The starting design is a 125-residue nanobody, modelled against the strands and nearby loops of a Cronobacter protein that contains a cyanophage baseplate Pam3 plug gp18 domain.

Target sequence: MGNYEIPLTPDNQHFSIDLNGSTYQLRLIWRDGAWIMDIEDTAGQRRLNGLPLLPGVDLLAQHSHLAFGFALRVVSDDGAPPGENTLGITSRLYVLTEPL

Starting nanobody: QVQLQESGGGLVQAGGSLRLSCTTSGFTFSEYNMSWFRQAPGEEREFVGAISRLGNVKYYADSVKGRFTISRDNAKNTFYLQMNSLKTEDTAVYYCAAFRDPDRLSKDPEYMAYWGQGTQVTVSS

Predicted complex (target, then binder):
Amino acid sequence: MGNYEIPLTPDNQHFSIDLNGSTYQLRLIWRDGAWIMDIEDTAGQRRLNGLPLLPGVDLLAQHSHLAFGFALRVVSDDGAPPGENTLGITSRLYVLTEPL
Amino acid sequence: QVQLQESGGGLVQAGGSLRLSCTTSGFTFSEYNMSWFRQAPGEEREFVGAISRLGNVKYYADSVKGRFTISRDNAKNTFYLQMNSLKTEDTAVYYCAAFRDPDRLSKDPEYMAYWGQGTQVTVSS
């Protein structure tokens, strides 16, 4: 339904995104051969660190108890995890939300 | 005929606030993701922020986060930019734009199908 690309670059980055009326801070860091994501709502109520960007799965699937209300999925042209220089280029992050 | 028309620009002191509006017609506004861009003299258009067609996903450029807020009213076919704590660096022509693809939010102006004419914002020190 609501499937939107989150525009990333192949750089370590930290930015805000508003999802379903809540503001989240996303941090992306290249570490030990992988892109690692941290996500926190700005109110500080929910924080999840150390999520590797892996294609083919909802990055939040094991954390449904946090009730984010959306899914995060990586889609890569070659099916591989994003490389140091491919994030936001051939490997893209999508948020999947329900329509309101 | 598709029209996007910005309003609310003007002269404001640093630290002040302005609210821009983008009124739209000629397309089904509720089906389009929307964005604000800005352009200072001699520079390329710079992404400011984007909002999904449903209003539930919003992105901001780092330079404006925490100071600017995007919103939309699909019943009024209108898209808004609330600008607070304005700085002289915010001086630019501000453009609203509609995305070509209903499933994409991008910072790249090449993904826009329709553009407004722009409204001047001038921030004095």

Residues are numbered sequentially along each chain, not by an antibody scheme. All structures and outcomes here come from computational assessment of the interface, not from experiment.

The nanobody gathers Asn33, Ser52, Arg53, Val57 and Leu105 around the target's Tyr4. Its CDR2 loop also lies along the target's Asp18 and Asn20, hydrogen bonding backbone to backbone, while Arg104 in CDR3 forms a salt bridge with the target's Glu5. Each step modifies the parent sequence, meaning the best design so far, and is compared with it.

## Step 1: Positions 56 and 103

With Asn56 to Thr and Asp103 to Asn, is the nanobody predicted to be a stronger or weaker binder? Neither: it is about on par with the parent sequence, which stays as it is.

In CDR2, Thr56 keeps the backbone bond to the target's Asn20 and rests against Thr97, but gives up side-chain hydrogen bonds to both, along with packing against Asn20 and Leu100. In CDR3, Asp103 only grazes the target, whereas Asn103 pairs its backbone with that of the target's Glu5. The binder's Arg53 also gains a bond to the backbone of the target's Met1. Gains and losses may cancel.

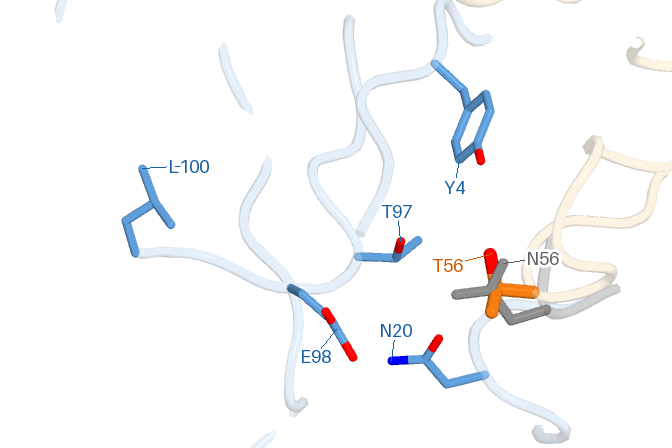
Asn56 to Thr, with the old side chain in gray, the new one in orange, and target residues including Asn20, Thr97 and Leu100 in blue. In every panel, a dashed line is a polar contact in that particular model; some don't hold up in repeat predictions, and the text doesn't count them.

## Step 2: Glycine at 103

Is Asp103 to Gly better, worse or the same for predicted binding? Far worse, and it is dropped.

The aspartate only brushes the target's Asn3, Tyr4 and Glu5, yet the glycine variant cannot be placed reliably on the target. Lost contacts hardly explain that. Glycine frees the backbone, so it may loosen CDR3 right beside the Arg104 salt bridge.

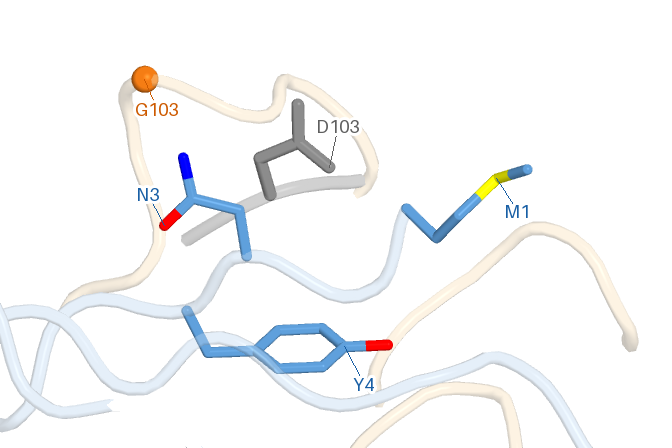
Asp103 to Gly, laid onto the parent's pose beside the target's Met1, Asn3 and Tyr4.

## Step 3: Lysine at 56

Is the expected effect of Asn56 to Lys on affinity positive, negative or null? Negative, so the parent sequence stands.

Asn56 hydrogen bonds to the target's Asn20 and Thr97, and with lysine there the binding arrangement becomes uncertain. A long, charged side chain probably fits poorly where a short amide already reaches its partners.

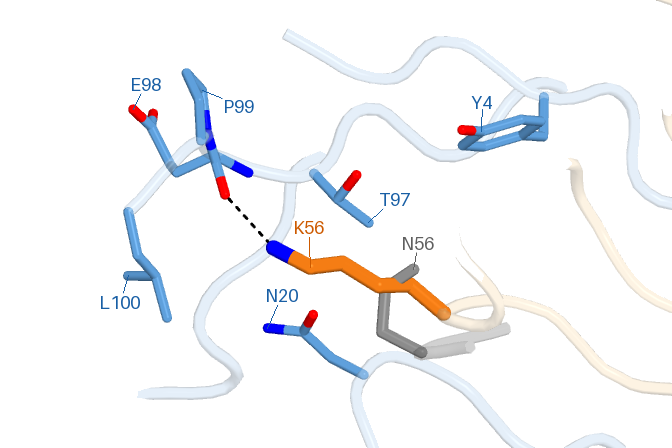
Asn56 to Lys, near the target's Asn20, Thr97, Glu98 and Leu100.

## Step 4: Glutamine at 104

Does Arg104 to Gln weaken or strengthen the modelled association? It weakens it greatly, and arginine stays.

Arg104 pairs with the target's Glu5 but also sits near the target's positively charged Arg92. Neutral glutamine removes attraction and repulsion together, and no dependable complex emerges. The salt bridge appears to be worth much more than the nearby like charge costs.

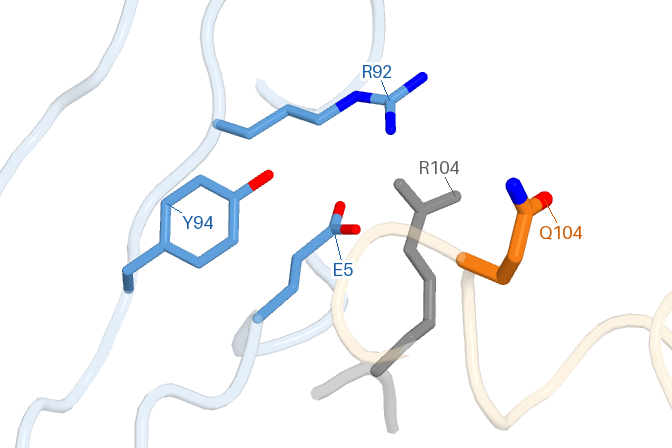
Arg104 to Gln, overlaid on the parent's pose with the target's Glu5, Arg92 and Tyr94.

## Step 5: Arginine at 57

With Val57 to Arg, is predicted binding increased, decreased or unchanged? Sharply decreased, so the substitution is discarded.

Val57, in CDR2, nestles against the target's Tyr4 and Leu19. The arginine variant has no well-defined position on the target, plausibly because this hydrophobic patch cannot compensate a bulky, charged group for leaving water.

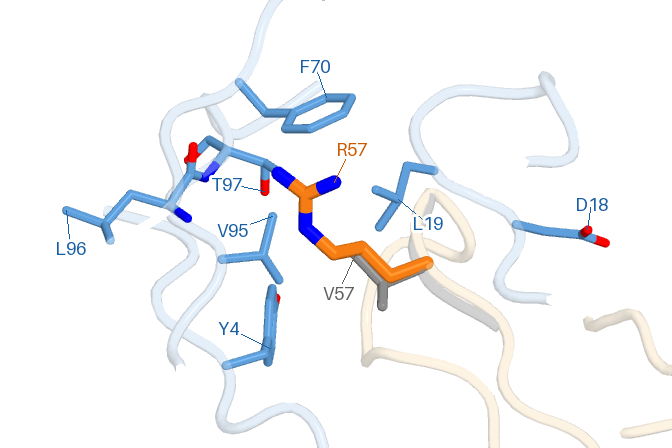
Val57 to Arg, placed in the parent's pose among the target's Tyr4, Leu19, Phe70 and Val95.

## Step 6: Asparagine at 54

Should Leu54 to Asn go into an affinity-maturation round? No, it is predicted to undermine binding.

Leu54, also in CDR2, leans on the target's Pro99. Asparagine is similar in size but polar, and may be a poorer partner for a nonpolar surface. The variant's placement is too uncertain to show what it touches instead.

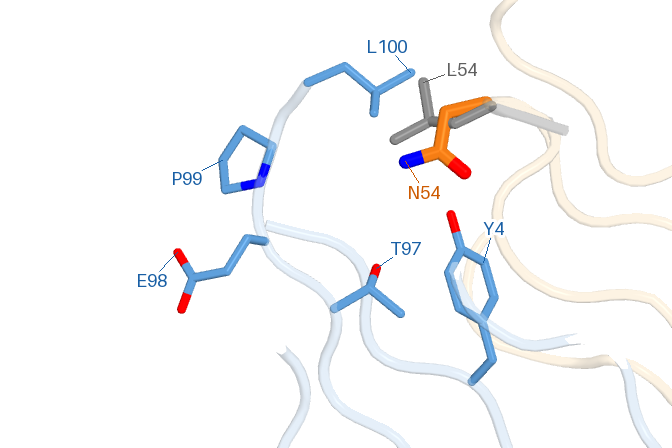
Leu54 to Asn, with the target's Tyr4 and the stretch from Thr97 to Leu100.

## Step 7: Positions 33 and 105

Do Asn33 to Pro and Leu105 to Phe together make a stronger or weaker binder? A weaker one, by prediction, and neither is kept.

Asn33 in CDR1 and Leu105 in CDR3 both touch the target's Tyr4, while the variant settles into no clear binding mode. Proline could distort the backbone, or phenylalanine could crowd the tyrosine, but the paired change cannot tell us which is responsible.

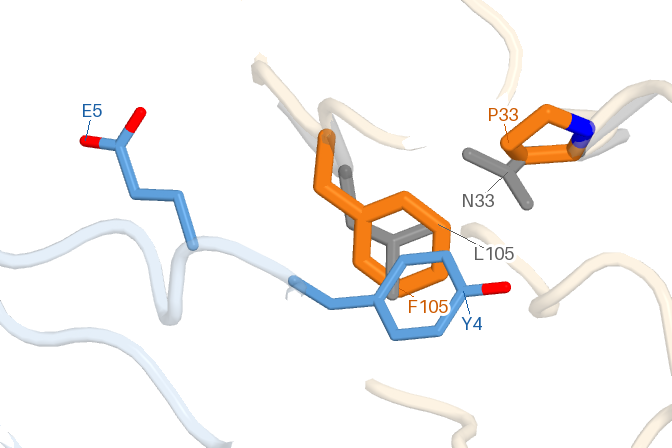
Asn33 to Pro and Leu105 to Phe, beside the target's Tyr4 and Glu5.

## Step 8: Positions 53 and 103

Is a variant with Arg53 to Ser and Asp103 to Asn better, worse or the same at binding the target? It is predicted to be better, and becomes the parent sequence.

Ser53 hydrogen bonds to the target's Tyr4 as arginine does, using a much smaller side chain, and the backbone of the binder's Leu54 now bonds to that tyrosine too. Asn103 replaces a glancing contact with hydrogen bonds to the backbone of the target's Asn3 and Glu5. Both loops seem to sit more snugly on the target's first strand, though this step alone cannot divide the credit.

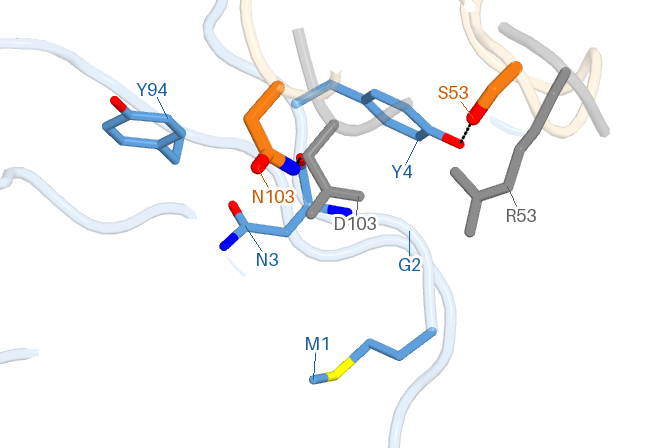
Arg53 to Ser and Asp103 to Asn, with the target's Met1 through Tyr4 and Tyr94.

## Step 9: Valine at 105

Does Leu105 to Val have a positive, negative or null effect on computed affinity? Negative, so leucine remains.

Valine trades leucine's contact with the target's Tyr4 for packing against Glu5 and Pro7 and a backbone hydrogen bond to Glu5. The binder's Val57 and Tyr59 gain some packing, but its Asn33 contact and Leu54 backbone bond with Tyr4 disappear, as does the bond from Asn103 to the target's Asn3. The shorter side chain apparently loosens the cluster around Tyr4, and new contacts elsewhere do not make up for it.

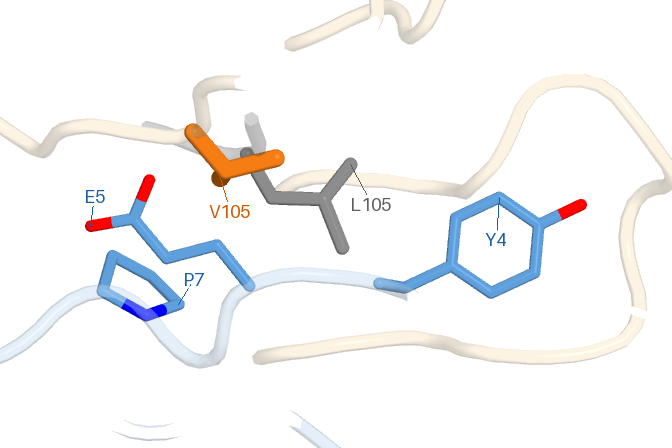
Leu105 to Val, next to the target's Tyr4, Glu5 and Pro7.

## Step 10: Glycine at 103 in a different background

Does Asn103 to Gly strengthen or weaken the predicted association? It weakens it severely, and asparagine is retained.

Gly103 still pairs with the backbone of the target's Glu5, but the bond to the target's Asn3 is gone, as is the one from the binder's Leu54 to Tyr4. Glycine also fares badly in place of aspartate, which lacks that Asn3 bond, so extra loop flexibility is a likelier common cause than any single lost contact.

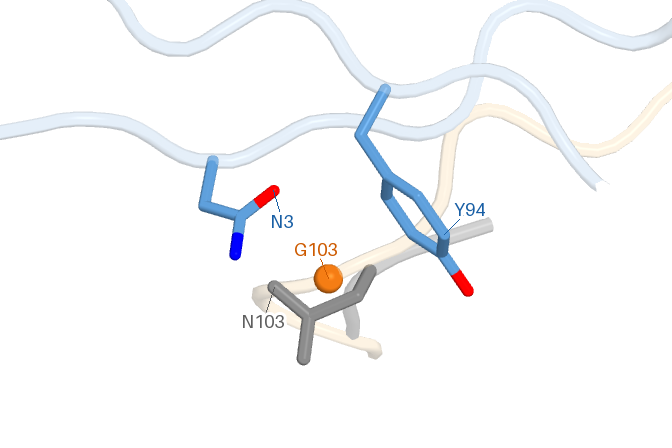
Asn103 to Gly, with the target's Asn3 and Tyr94.

## Step 11: Histidine at 56

Does Asn56 to His leave modelled binding increased, decreased or unchanged? Decreased, and the parent sequence holds.

Histidine keeps the backbone bond to the target's Asn20 and a hydrogen bond to Thr97, and adds packing against Thr97, Pro99 and Leu100. However, the side-chain bond to Asn20 is lost, along with the bond between the binder's Leu54 and the target's Tyr4. Making room for the ring may nudge CDR2 out of place.

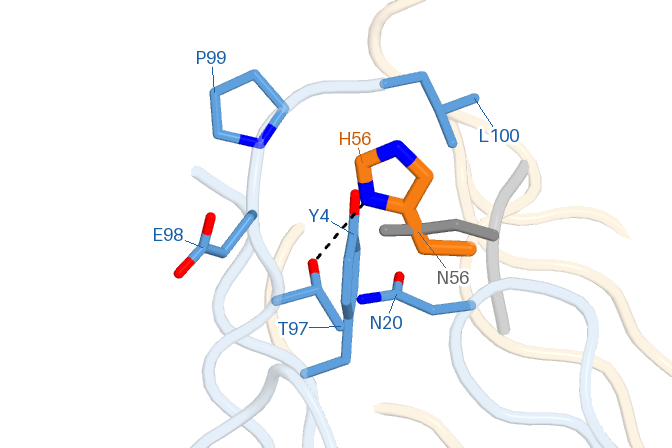
Asn56 to His, among the target's Tyr4, Asn20, Thr97, Pro99 and Leu100.

## Step 12: Threonine at 56

Does Asn56 to Thr belong in an affinity-maturation round? Yes, it is predicted to boost binding, and it joins the parent sequence.

Threonine gives up the side-chain bond to the target's Asn20 but keeps the backbone one. It both hydrogen bonds to and packs against the target's Thr97, a double role that suits a compact side chain bearing a hydroxyl and a methyl group.

This design differs from the step 1 variant only in having Ser53. Since that variant merely matches the start, serine appears to contribute in its own right, at least alongside Thr56 and Asn103.

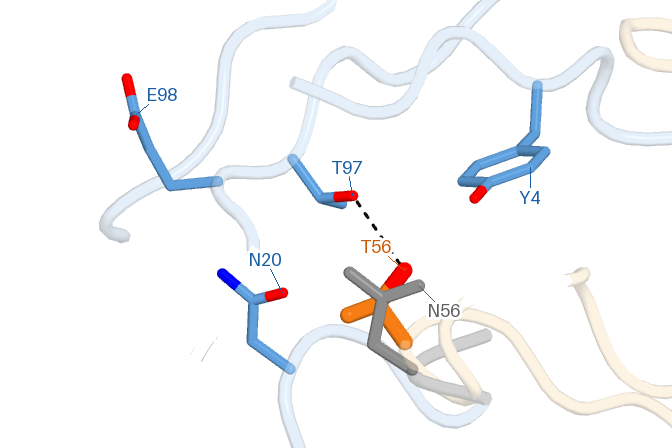
Asn56 to Thr, with the target's Tyr4, Asn20, Thr97 and Glu98.

## Step 13: Histidine at 32

Is the Tyr32 to His variant expected to be a stronger or weaker binder than the parent sequence? Stronger, and it is carried forward.

Neither residue at this CDR1 position makes lasting contact with the target. Elsewhere, the binder's Leu54 now packs against the target's Tyr4, and framework residue Lys65 hydrogen bonds to the target's Ser16. A subtle change in how the nanobody sits is possible, but the contacts do not reveal how histidine would cause it.

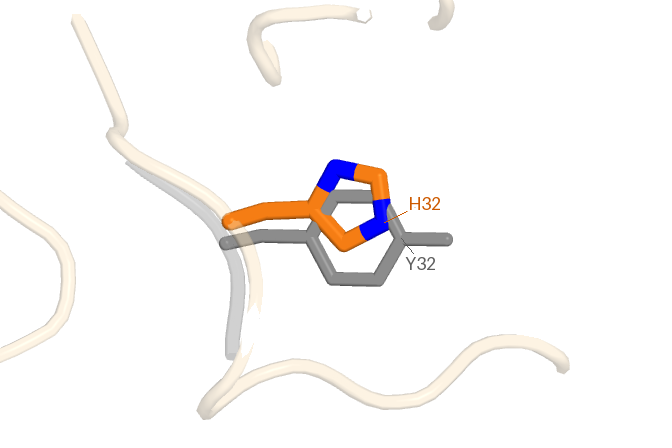
Tyr32 to His, with no target residue near enough to be drawn.

## Step 14: Aspartate at 111

Is Tyr111 to Asp better, worse or the same for computed binding? Better, so this variant becomes the parent sequence.

This CDR3 position has no stable contact with the target before or after. The binder's Leu105 gains packing against the target's Glu5, which hints at an adjustment of the loop, but the improvement is otherwise unexplained.

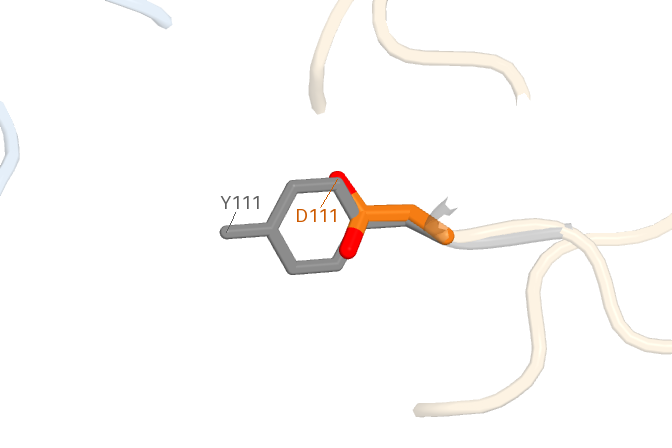
Tyr111 to Asp, with no target residue close enough to appear.

## Step 15: Glutamine at 105

Is the predicted effect of Leu105 to Gln on affinity positive, negative or null? Negative, and the substitution is left behind.

Glutamine still lies against the target's Glu5 and adds a hydrogen bond to its backbone, but it no longer packs with Tyr4. Valine makes a similar trade, which suggests that nonpolar contact with the tyrosine matters more here than an extra hydrogen bond.

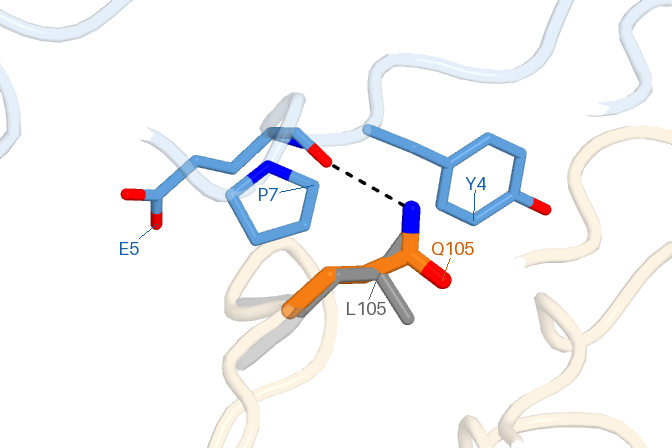
Leu105 to Gln, beside the target's Tyr4, Glu5 and Pro7.

## Step 16: Asparagine at 56

Does the reversion Thr56 to Asn weaken or strengthen the modelled association? It weakens it, so threonine stays.

Asparagine recovers its side-chain bond to the target's Asn20 and still bonds to Thr97, but loses threonine's packing against Thr97 and Pro99. This agrees with step 12. Packing seems valuable here when it comes from a small residue, since the bulkier histidine reaches the same surface and still loses ground.

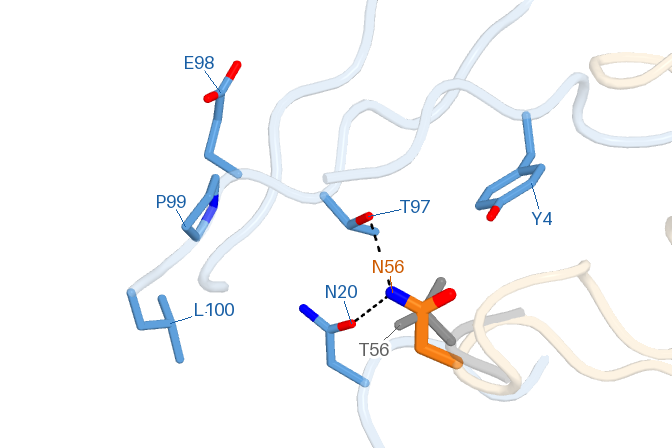
Thr56 to Asn, near the target's Asn20, Thr97 and Pro99.

## Step 17: Positions 54 and 57

With Leu54 to Asp and Val57 to Ile, is predicted binding increased, decreased or unchanged? Greatly decreased, and neither substitution is adopted.

Asp54 still touches and hydrogen bonds to the target's Tyr4, though the bond from its backbone is lost. Ile57 keeps valine's contacts with the target's Tyr4, Ile17 and Leu19 and also reaches Val95. These modest changes do not explain so large a drop. Partly burying aspartate's charge may be costly, or isoleucine may overfill its space. The earlier result with Asn54 fits the first idea without ruling out the second.

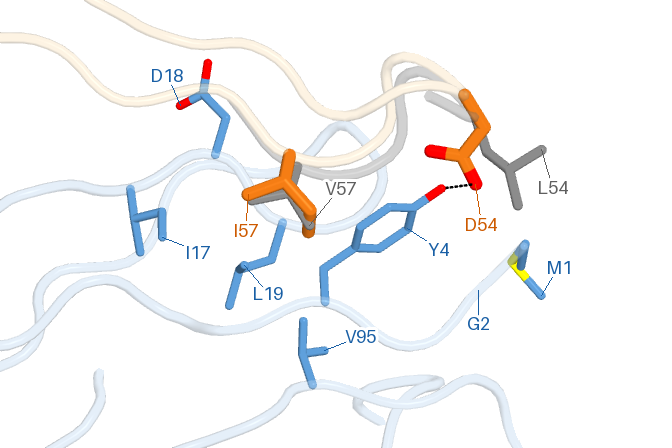
Leu54 to Asp and Val57 to Ile, with target residues including Tyr4, Ile17, Leu19 and Val95.

## What this target wants from a binder

The best design carries Tyr32 to His, Arg53 to Ser, Asn56 to Thr, Asp103 to Asn and Tyr111 to Asp. It is predicted to bind far better than the start, and its interface is modelled with confidence.

Final nanobody: QVQLQESGGGLVQAGGSLRLSCTTSGFTFSEHNMSWFRQAPGEEREFVGAISSLGTVKYYADSVKGRFTISRDNAKNTFYLQMNSLKTEDTAVYYCAAFRDPNRLSKDPEDMAYWGQGTQVTVSS

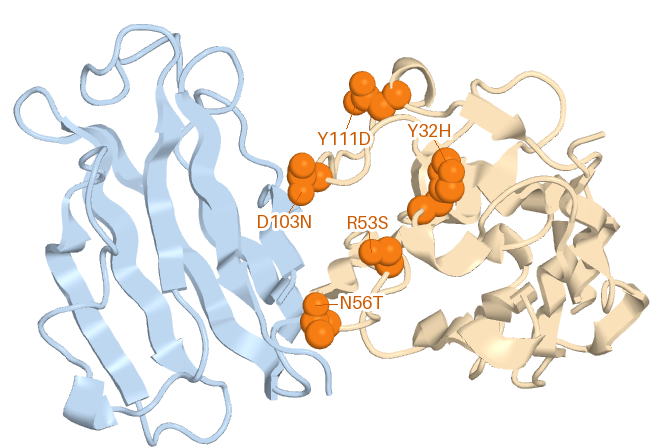
The whole final complex, with the target in pale blue, the binder in pale orange and the side chains that differ from the start as orange spheres.

The predictions favor a binder that closely surrounds the target's Tyr4. Asn33 and Ser52 rest against it, a small Ser53 supplies a hydrogen bond, and Leu54, Val57 and Leu105 provide nonpolar packing. The bond from Leu54's backbone to this tyrosine is a useful sign of fit, since it disappears in several less favored variants.

On either side, the models pair binder backbone with target backbone: Thr56 and Lys58 with the target's Asn20 and Asp18, and Asn103 with its Glu5. Position 56 does best with compact threonine, which can both bond and pack against the target's Thr97. Asparagine suits position 103, although its advantage over aspartate is never tested alone, and position 104 favors a positive charge facing Glu5. His32 and Asp111 are also preferred, apparently for indirect reasons.

The predictions argue against glycine at 103, removing the charge at 104, large residues at 56, arginine at 57, polar replacements at 54, and side chains at 105 that let go of Tyr4. Across these steps, new contacts tend to count for little when they come at the expense of the fit around that tyrosine.